The starting design was a 119-residue nanobody set against a ferredoxin from a Planctomycetota bacterium, and it had no reliably predicted way of sitting on that target. All structures and binding effects described here were computed, and none was measured.

Target sequence: MNAHAGADAVAGWRVIASLAENPPMTISTAWIDEGCIGCGACATVCPQVFVLPMSDAEIAGSARADGLTGTNREQRSALHAHIVAECGDEIEEAAAGCPVDVIRLVA

Starting nanobody: QVQLVESGGGLVQAGGSLRLSCAASGITLSDAFNGWYRQAPGKERELVAGINARVGRTYYADSVKGRFTISRDNAKNTVYLQMNSLKPEDTAVYYCAAFDVGEGGKSYWGQGTQVTVSS

Structure prediction before any mutation:
């Protein structure tokens, strides 16, 4: 139901159709800057993208167009479109939850 | 069944010390990241100190560096937080967490222990 379908402007109901709501970001790539502490929080949120094969977080090659597993800091390879479509919210949650803020996302 | 049990919280005067313990069962702590988180009323939970899986690299939030020390005793499967020079702003519920870094990323949390620092 469109909030603007000619309905009279009753102040209370007009606020329901808020434009202040932030749409989900359409992620093109992700990488991990220096400073990871190896906590694994990102992998608990989004295991399709984030893995810890040694002790620090990396971006899984299966999620990346170049197929390489690593921080993606130098390569900046794109994430596969199907990964972004399936897991975009989880990728954003993982970045927001990083206690040292080293997960970077670009639209 | 994984259990993390915190102990050692309590009431202490500013400038005092406490040692928190987190005893684990059902998981080997050296295979996981071990973290101490805290949450004060009305604030978001924050990572205070951590020790990573395998190599044991430590992390401290800026607000506690030089005052708090995390350590792990692998024989006792226990992680500790030594808290020195305590301040009223350290008042919070402290939670032990373990994040399994290898297999689908599972997280485990203790029930929390209260630390209250009086001025």
């Amino acid at each position: 139901m469109n909030a603007h379908a000619g309905a009279d402007a009753v102040a209370g109901w007009r606020v329901i159709a808020s434009l202040a709501e932030n749409p989900p970001m359409t992620i093109s790539t992700a990488w991990i800057d220096e400073g990871c502490i190896g906590c694994g929080a990102c992998a608990t949120v989004c295991p399709q993208v984030f893995v810890l094969p040694m002790s620090d977080a990396e971006i899984a090659g299966s999620a990346r167009a170049d197929g390489l597993t690593g921080t993606n800091r130098e390569q900046r390879s794109a994430l596969h479109a199907h990964i972004v479509a399936e897991c975009g919210d989880e990728i954003e949650e993982a970045a927001a939850g990083c206690p040292v803020d080293v997960i970077r996302l670009v639209a | 069944q994984v259990q993390l049990v915190e102990s050692g919280g309590g009431l202490v005067q500013a400038g005092g010390s406490l040692r928190l313990s987190c005893a684990a069962s059902g998981i080997t702590l050296s295979d996981a990241f071990n973290g101490w988180y805290r949450q004060a009323p009305g604030k978001e939970r924050e990572l205070v100190a951590g020790i990573n899986a395998r190599v044991g690299r430590t992390y401290y939030a800026d607000s506690v560096k030089g005052r708090f020390t995390i350590s792990r005793d692998n024989a006792k499967n226990t992680v500790y937080l030594q808290m020195n020079s305590l301040k009223p702003e350290d008042t919070a519920v402290y939670y032990c967490a373990a994040f399994d870094v290898g297999e689908g990323g599972k997280s485990y949390w203790g029930q929390g222990t209260q630390v209250t620092v009086s001025s």

Residues are numbered sequentially along each chain, not by an antibody scheme.

## Round 1: F33L

The change F33L, in the binder's CDR1, ranked lower than the start. Leucine kept the position hydrophobic but gave up the aromatic ring. Neither design could be placed with confidence, so contacts could not explain the difference.

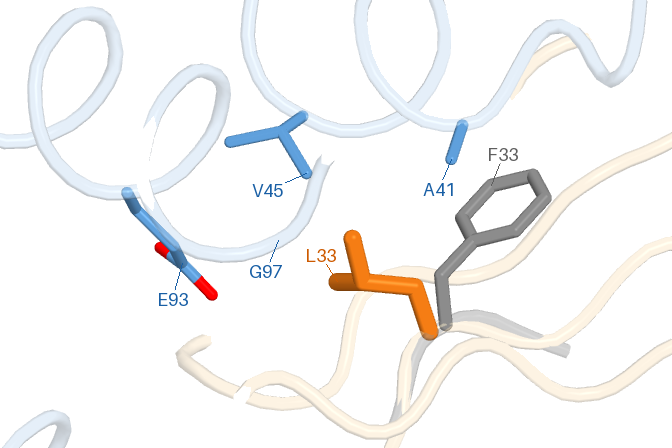
F33L is shown with the old side chain gray, the new one orange, and target residues Ala41, Val45, Glu93 and Gly97 blue. The close-ups each come from a single predicted structure, whose polar contacts are dashed; some don't hold up in repeat predictions, and the text doesn't count them.

## Round 2: Y59R

In CDR2, Y59R also ranked lower, and the start remained the running best. Exchanging an aromatic ring for a flexible, positively charged side chain left the pose unresolved.

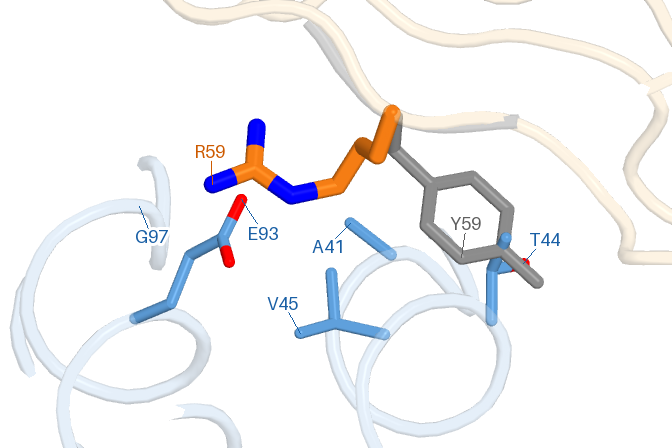
Y59R is shown with target residues Ala41, Thr44, Val45, Glu93 and Gly97.

## Round 3: D100K

Reversing a CDR3 charge with D100K ranked higher and gave a new running best. The nanobody now had a defined pose, although its Lys100 made no consistent contact with the target. The benefit may have been indirect, through overall charge or loop shape.

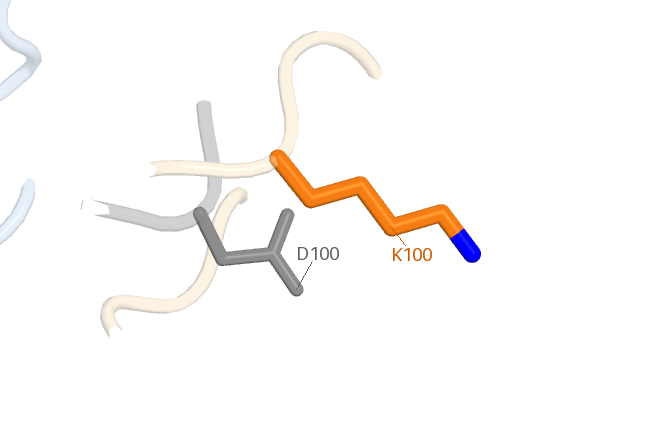
D100K is shown with no target residue near enough to draw.

## Round 4: V101T

Next along CDR3, V101T ranked far lower than the running best. The binder's Val101 had rested against target Leu52 and Met54, and with threonine the pose became uncertain. The two residues are similar in shape, which suggests that a hydroxyl was a poor substitute for a methyl beside these nonpolar partners.

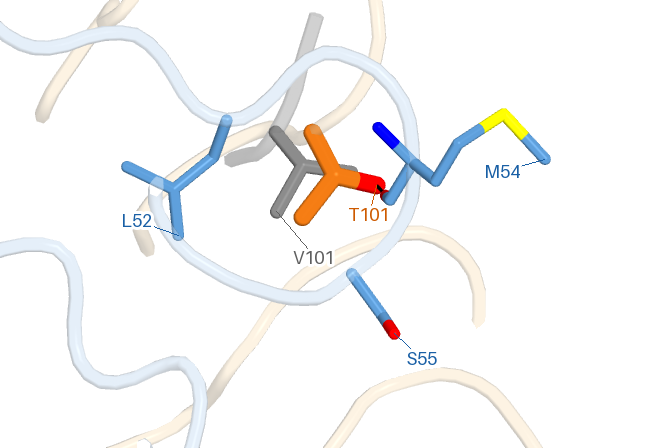
V101T is shown with target residues Leu52, Met54 and Ser55.

## Round 5: Y59D

With Y59D, the design ranked far lower. The binder's Tyr59 had lain against target Ile37 and Val100, whereas the variant had no dependable placement. Aspartate is short and costly to remove from water, so it probably could not cover this hydrophobic patch.

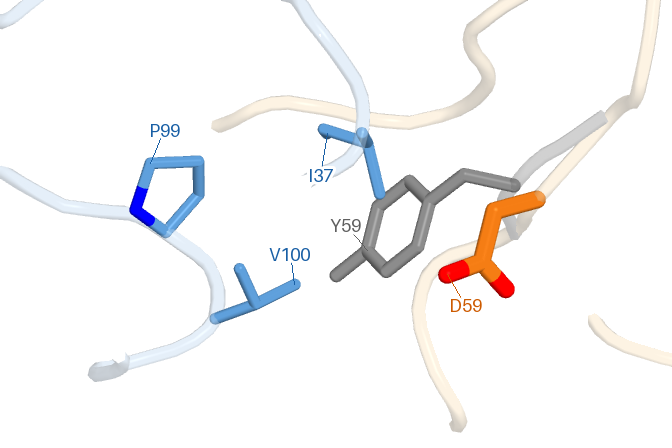
Y59D is shown with target residues Ile37, Pro99 and Val100.

## Round 6: Y59L

Y59L likewise ranked far lower. Leucine should be chemically compatible with target Ile37 and Val100, yet the pose again became uncertain. Hydrophobicity alone seemed insufficient, and the reach or flat face of tyrosine may have mattered.

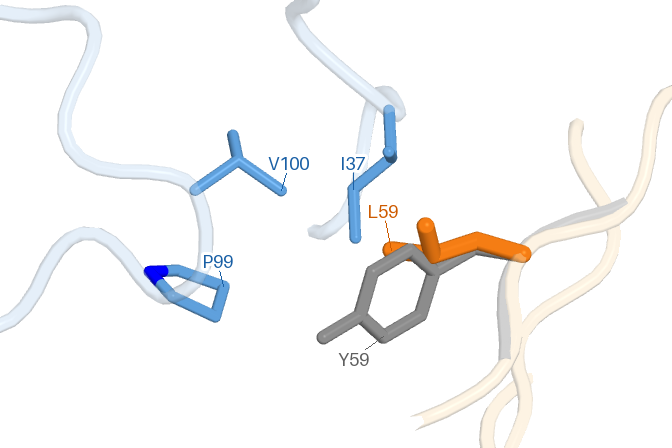
Y59L is shown with target residues Ile37, Pro99 and Val100.

## Round 7: K106G

K106G, in CDR3, ranked far higher and was carried forward. Lys106 had lacked a regular partner and Gly106 only grazed target Thr44, but the nanobody shifted on the target. Binder Phe99 gained packing against target Ala41, as did binder Val101 against target Gly40. The hydrogen bond from binder Arg57 moved along the target backbone from Cys36 to Ile37, while binder Phe33 and Ala53 lost their respective contacts with target Gly38 and Ser55. Glycine's small size or backbone freedom probably allowed this new seating.

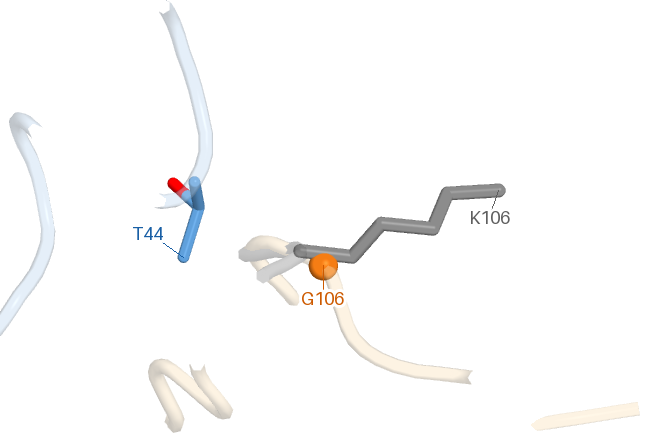
K106G is shown with target residue Thr44.

## Round 8: G106Y

At the same position, G106Y ranked far lower. Where glycine had just reached target Thr44, tyrosine left the complex without a trustworthy pose, consistent with there being little room for a ring.

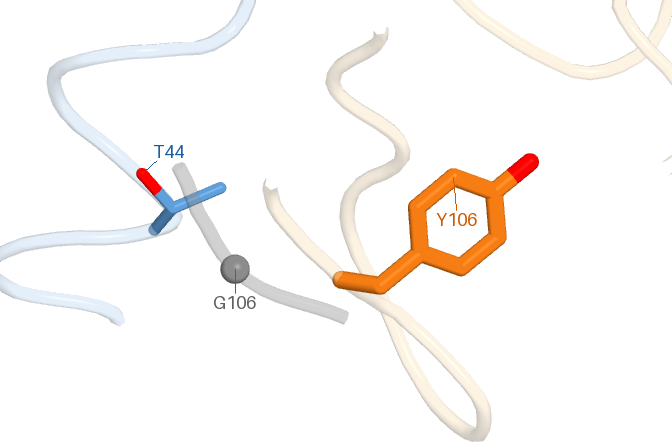
G106Y is shown with target residue Thr44.

## Round 9: S107Q

The neighbouring change S107Q ranked higher and joined the running best. Binder Ser107 had formed a hydrogen bond to target Thr44. Glutamine kept that bond, packed against the threonine and added a hydrogen bond to the backbone of target Ala41. Its longer side chain apparently brought a polar group to a partner beyond serine's reach.

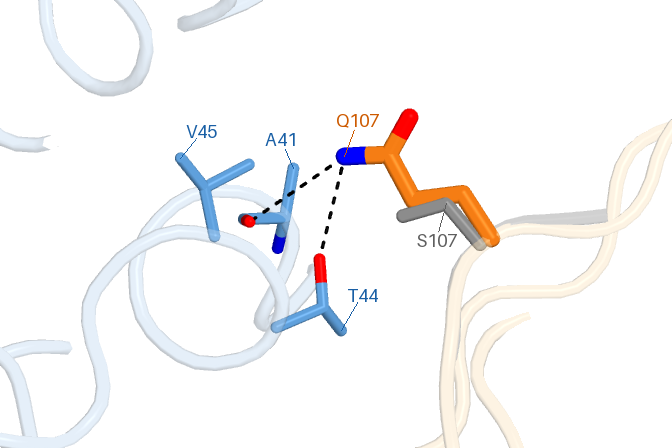
S107Q is shown with target residues Ala41, Thr44 and Val45.

## Round 10: R54G

R54G, in CDR2, ranked lower and was set aside. Neither arginine nor glycine engaged the target consistently, so the contacts offered no explanation.

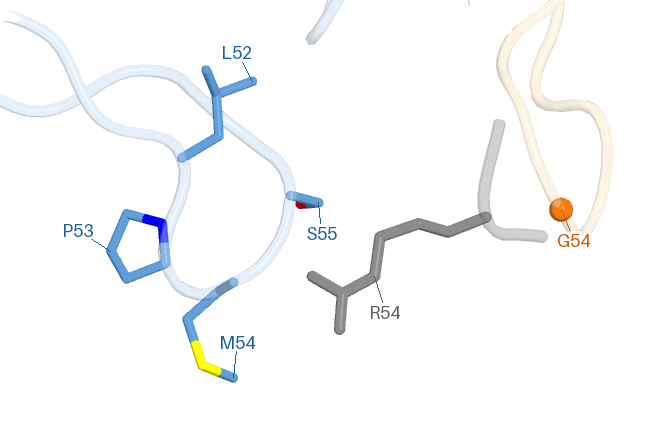
R54G is shown with target residues Leu52, Pro53, Met54 and Ser55.

## Round 11: R54G and V55G

Made together, R54G and V55G ranked higher, and both were kept. Neither position held a lasting target contact before or after. Nearby, however, binder Arg57 returned its hydrogen bond from the backbone of target Ile37 to that of Cys36, and now packed against Ile37. Adjacent glycines may have let CDR2 bend more favorably. Since V55G was never tried alone, the gain could be credited only to the pair.

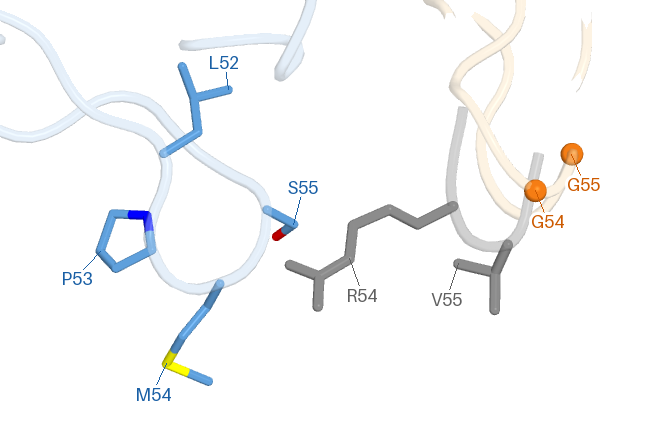
R54G and V55G are shown with target residues Leu52, Pro53, Met54 and Ser55.

## Round 12: K100T

K100T ranked lower than the new running best. Lysine and threonine each only brushed target Thr44, but binder Gln107 lost its hydrogen bond to the backbone of target Ala41. Position 100 thus seemed to act through the arrangement of its CDR3 neighbours.

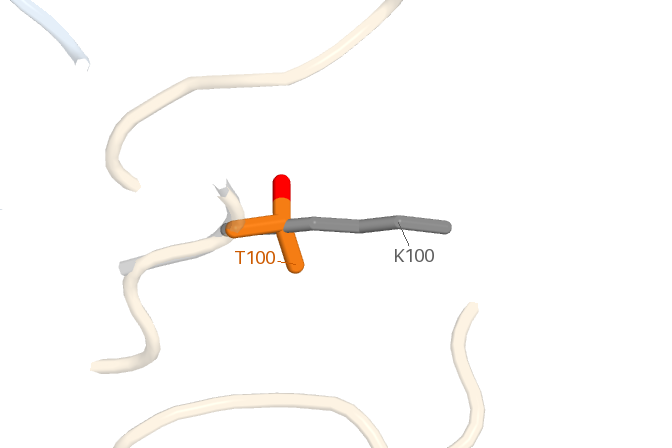
K100T is shown with no target residue near enough to draw.

## Round 13: R57T

The R57T variant ranked lower. Binder Arg57 had hydrogen-bonded to the backbone of target Cys36, leaned on Ile37 and formed a salt bridge with Asp56. Threonine preserved none of this, presumably because it lacked both the length and the positive charge.

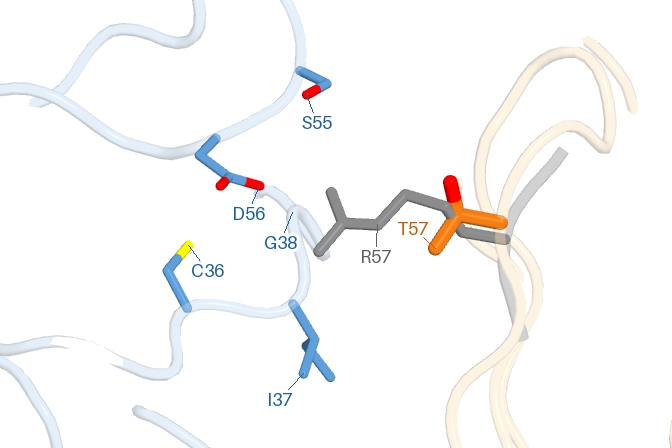
R57T is shown with target residues including Cys36, Ile37 and Asp56.

## Round 14: F33S

Back in CDR1, F33S ranked far lower. The ring of binder Phe33 had covered target Ile37 and Cys39, and with small, polar serine the nanobody could no longer be placed reliably. This packing appeared to help anchor the complex.

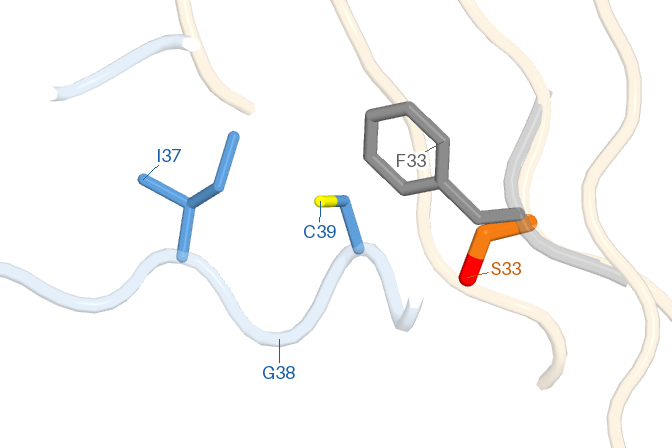
F33S is shown with target residues Ile37, Gly38 and Cys39.

## Round 15: F33R

F33R ranked far lower too. Arginine offered bulk in place of the ring against target Ile37 and Cys39, but the pose was again in doubt. The site seemed to need a nonpolar surface as well as size.

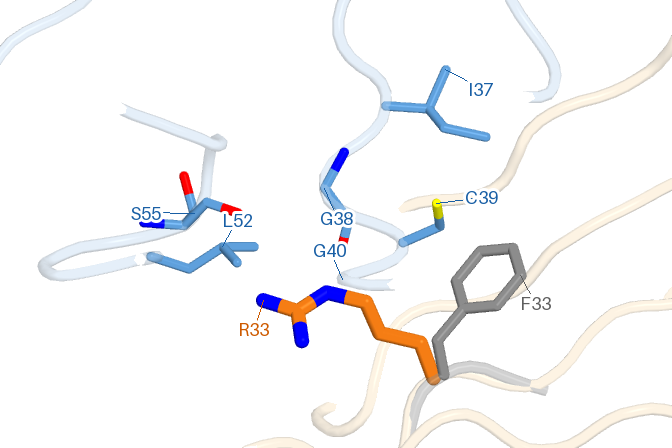
F33R is shown with target residues including Ile37, Gly38, Cys39 and Gly40.

## Round 16: Y59S and V101D

The combination of Y59S and V101D ranked far lower. Binder Tyr59 had packed against target Ile37 and Val100, whereas serine scarcely reached Ile37. Binder Val101, by now seated on target Gly40 and Ala43, gave way to an aspartate that only skimmed Ala43, Thr44 and Leu52. Binder Asn52 also lost its hydrogen bond to the backbone of target Ile37. Reduced nonpolar packing was a likely cause, though the share of each change could not be separated.

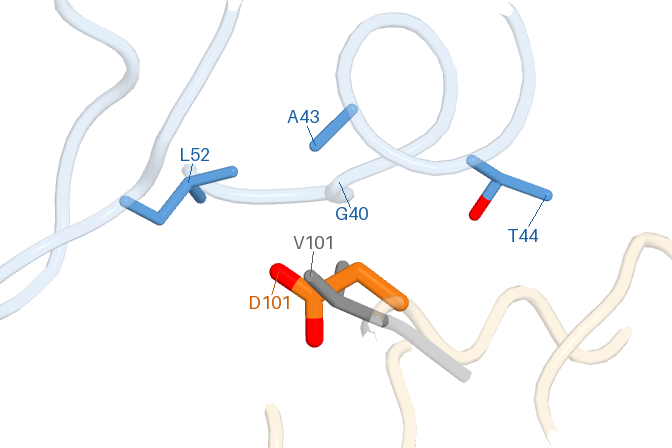
V101D is shown with target residues Gly40, Ala43, Thr44 and Leu52.

## Round 17: G106S

G106S ranked lower, leaving the running best unchanged. Both residues made only glancing contact with target Thr44, but the hydrogen bond from binder Asn52 to the backbone of target Ile37 disappeared. Even a small side chain here may have disturbed the fit elsewhere.

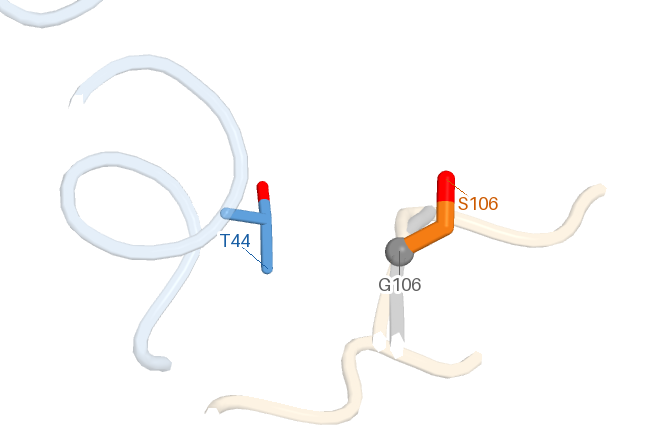
G106S is shown with target residue Thr44.

## The resulting interface

The best design overall came from round 11 and carried R54G, V55G, D100K, K106G and S107Q. It ranked far higher than the start, and its interface was predicted with confidence.

Final nanobody: QVQLVESGGGLVQAGGSLRLSCAASGITLSDAFNGWYRQAPGKERELVAGINAGGGRTYYADSVKGRFTISRDNAKNTVYLQMNSLKPEDTAVYYCAAFKVGEGGGQYWGQGTQVTVSS

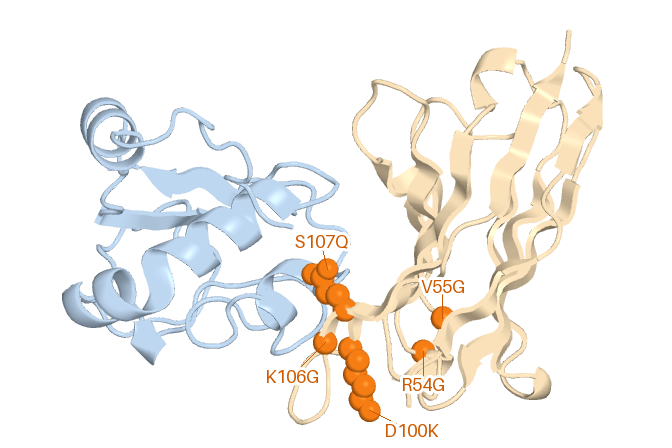
The final complex is shown with the target pale blue, the binder pale orange, and side chains that differ from the start as orange spheres.

The predictions favored a nonpolar core, built here from residues present at the outset. Aromatic Phe33 and Tyr59 of the binder both met target Ile37, with the former also on Cys39 and the latter on Val100. Binder Phe99 covered target Cys39 and Ala41, binder Val101 fitted against target Gly40 and Ala43, and framework Leu47 lay on target Pro99.

Around that core, they favored polar side chains able to reach the target's backbone: Asn52 to target Ile37, Arg57 to target Cys36 with a salt bridge to Asp56, and Gln107 to target Ala41 with a further hydrogen bond to Thr44. Lysine at binder position 100, glycine at 106 and the glycine pair at 54 and 55 seemed to help indirectly. For predicted binding, the changes to avoid were removing the rings at 33 or 59, making 101 polar, shortening Arg57 to threonine, and adding a side chain at 106.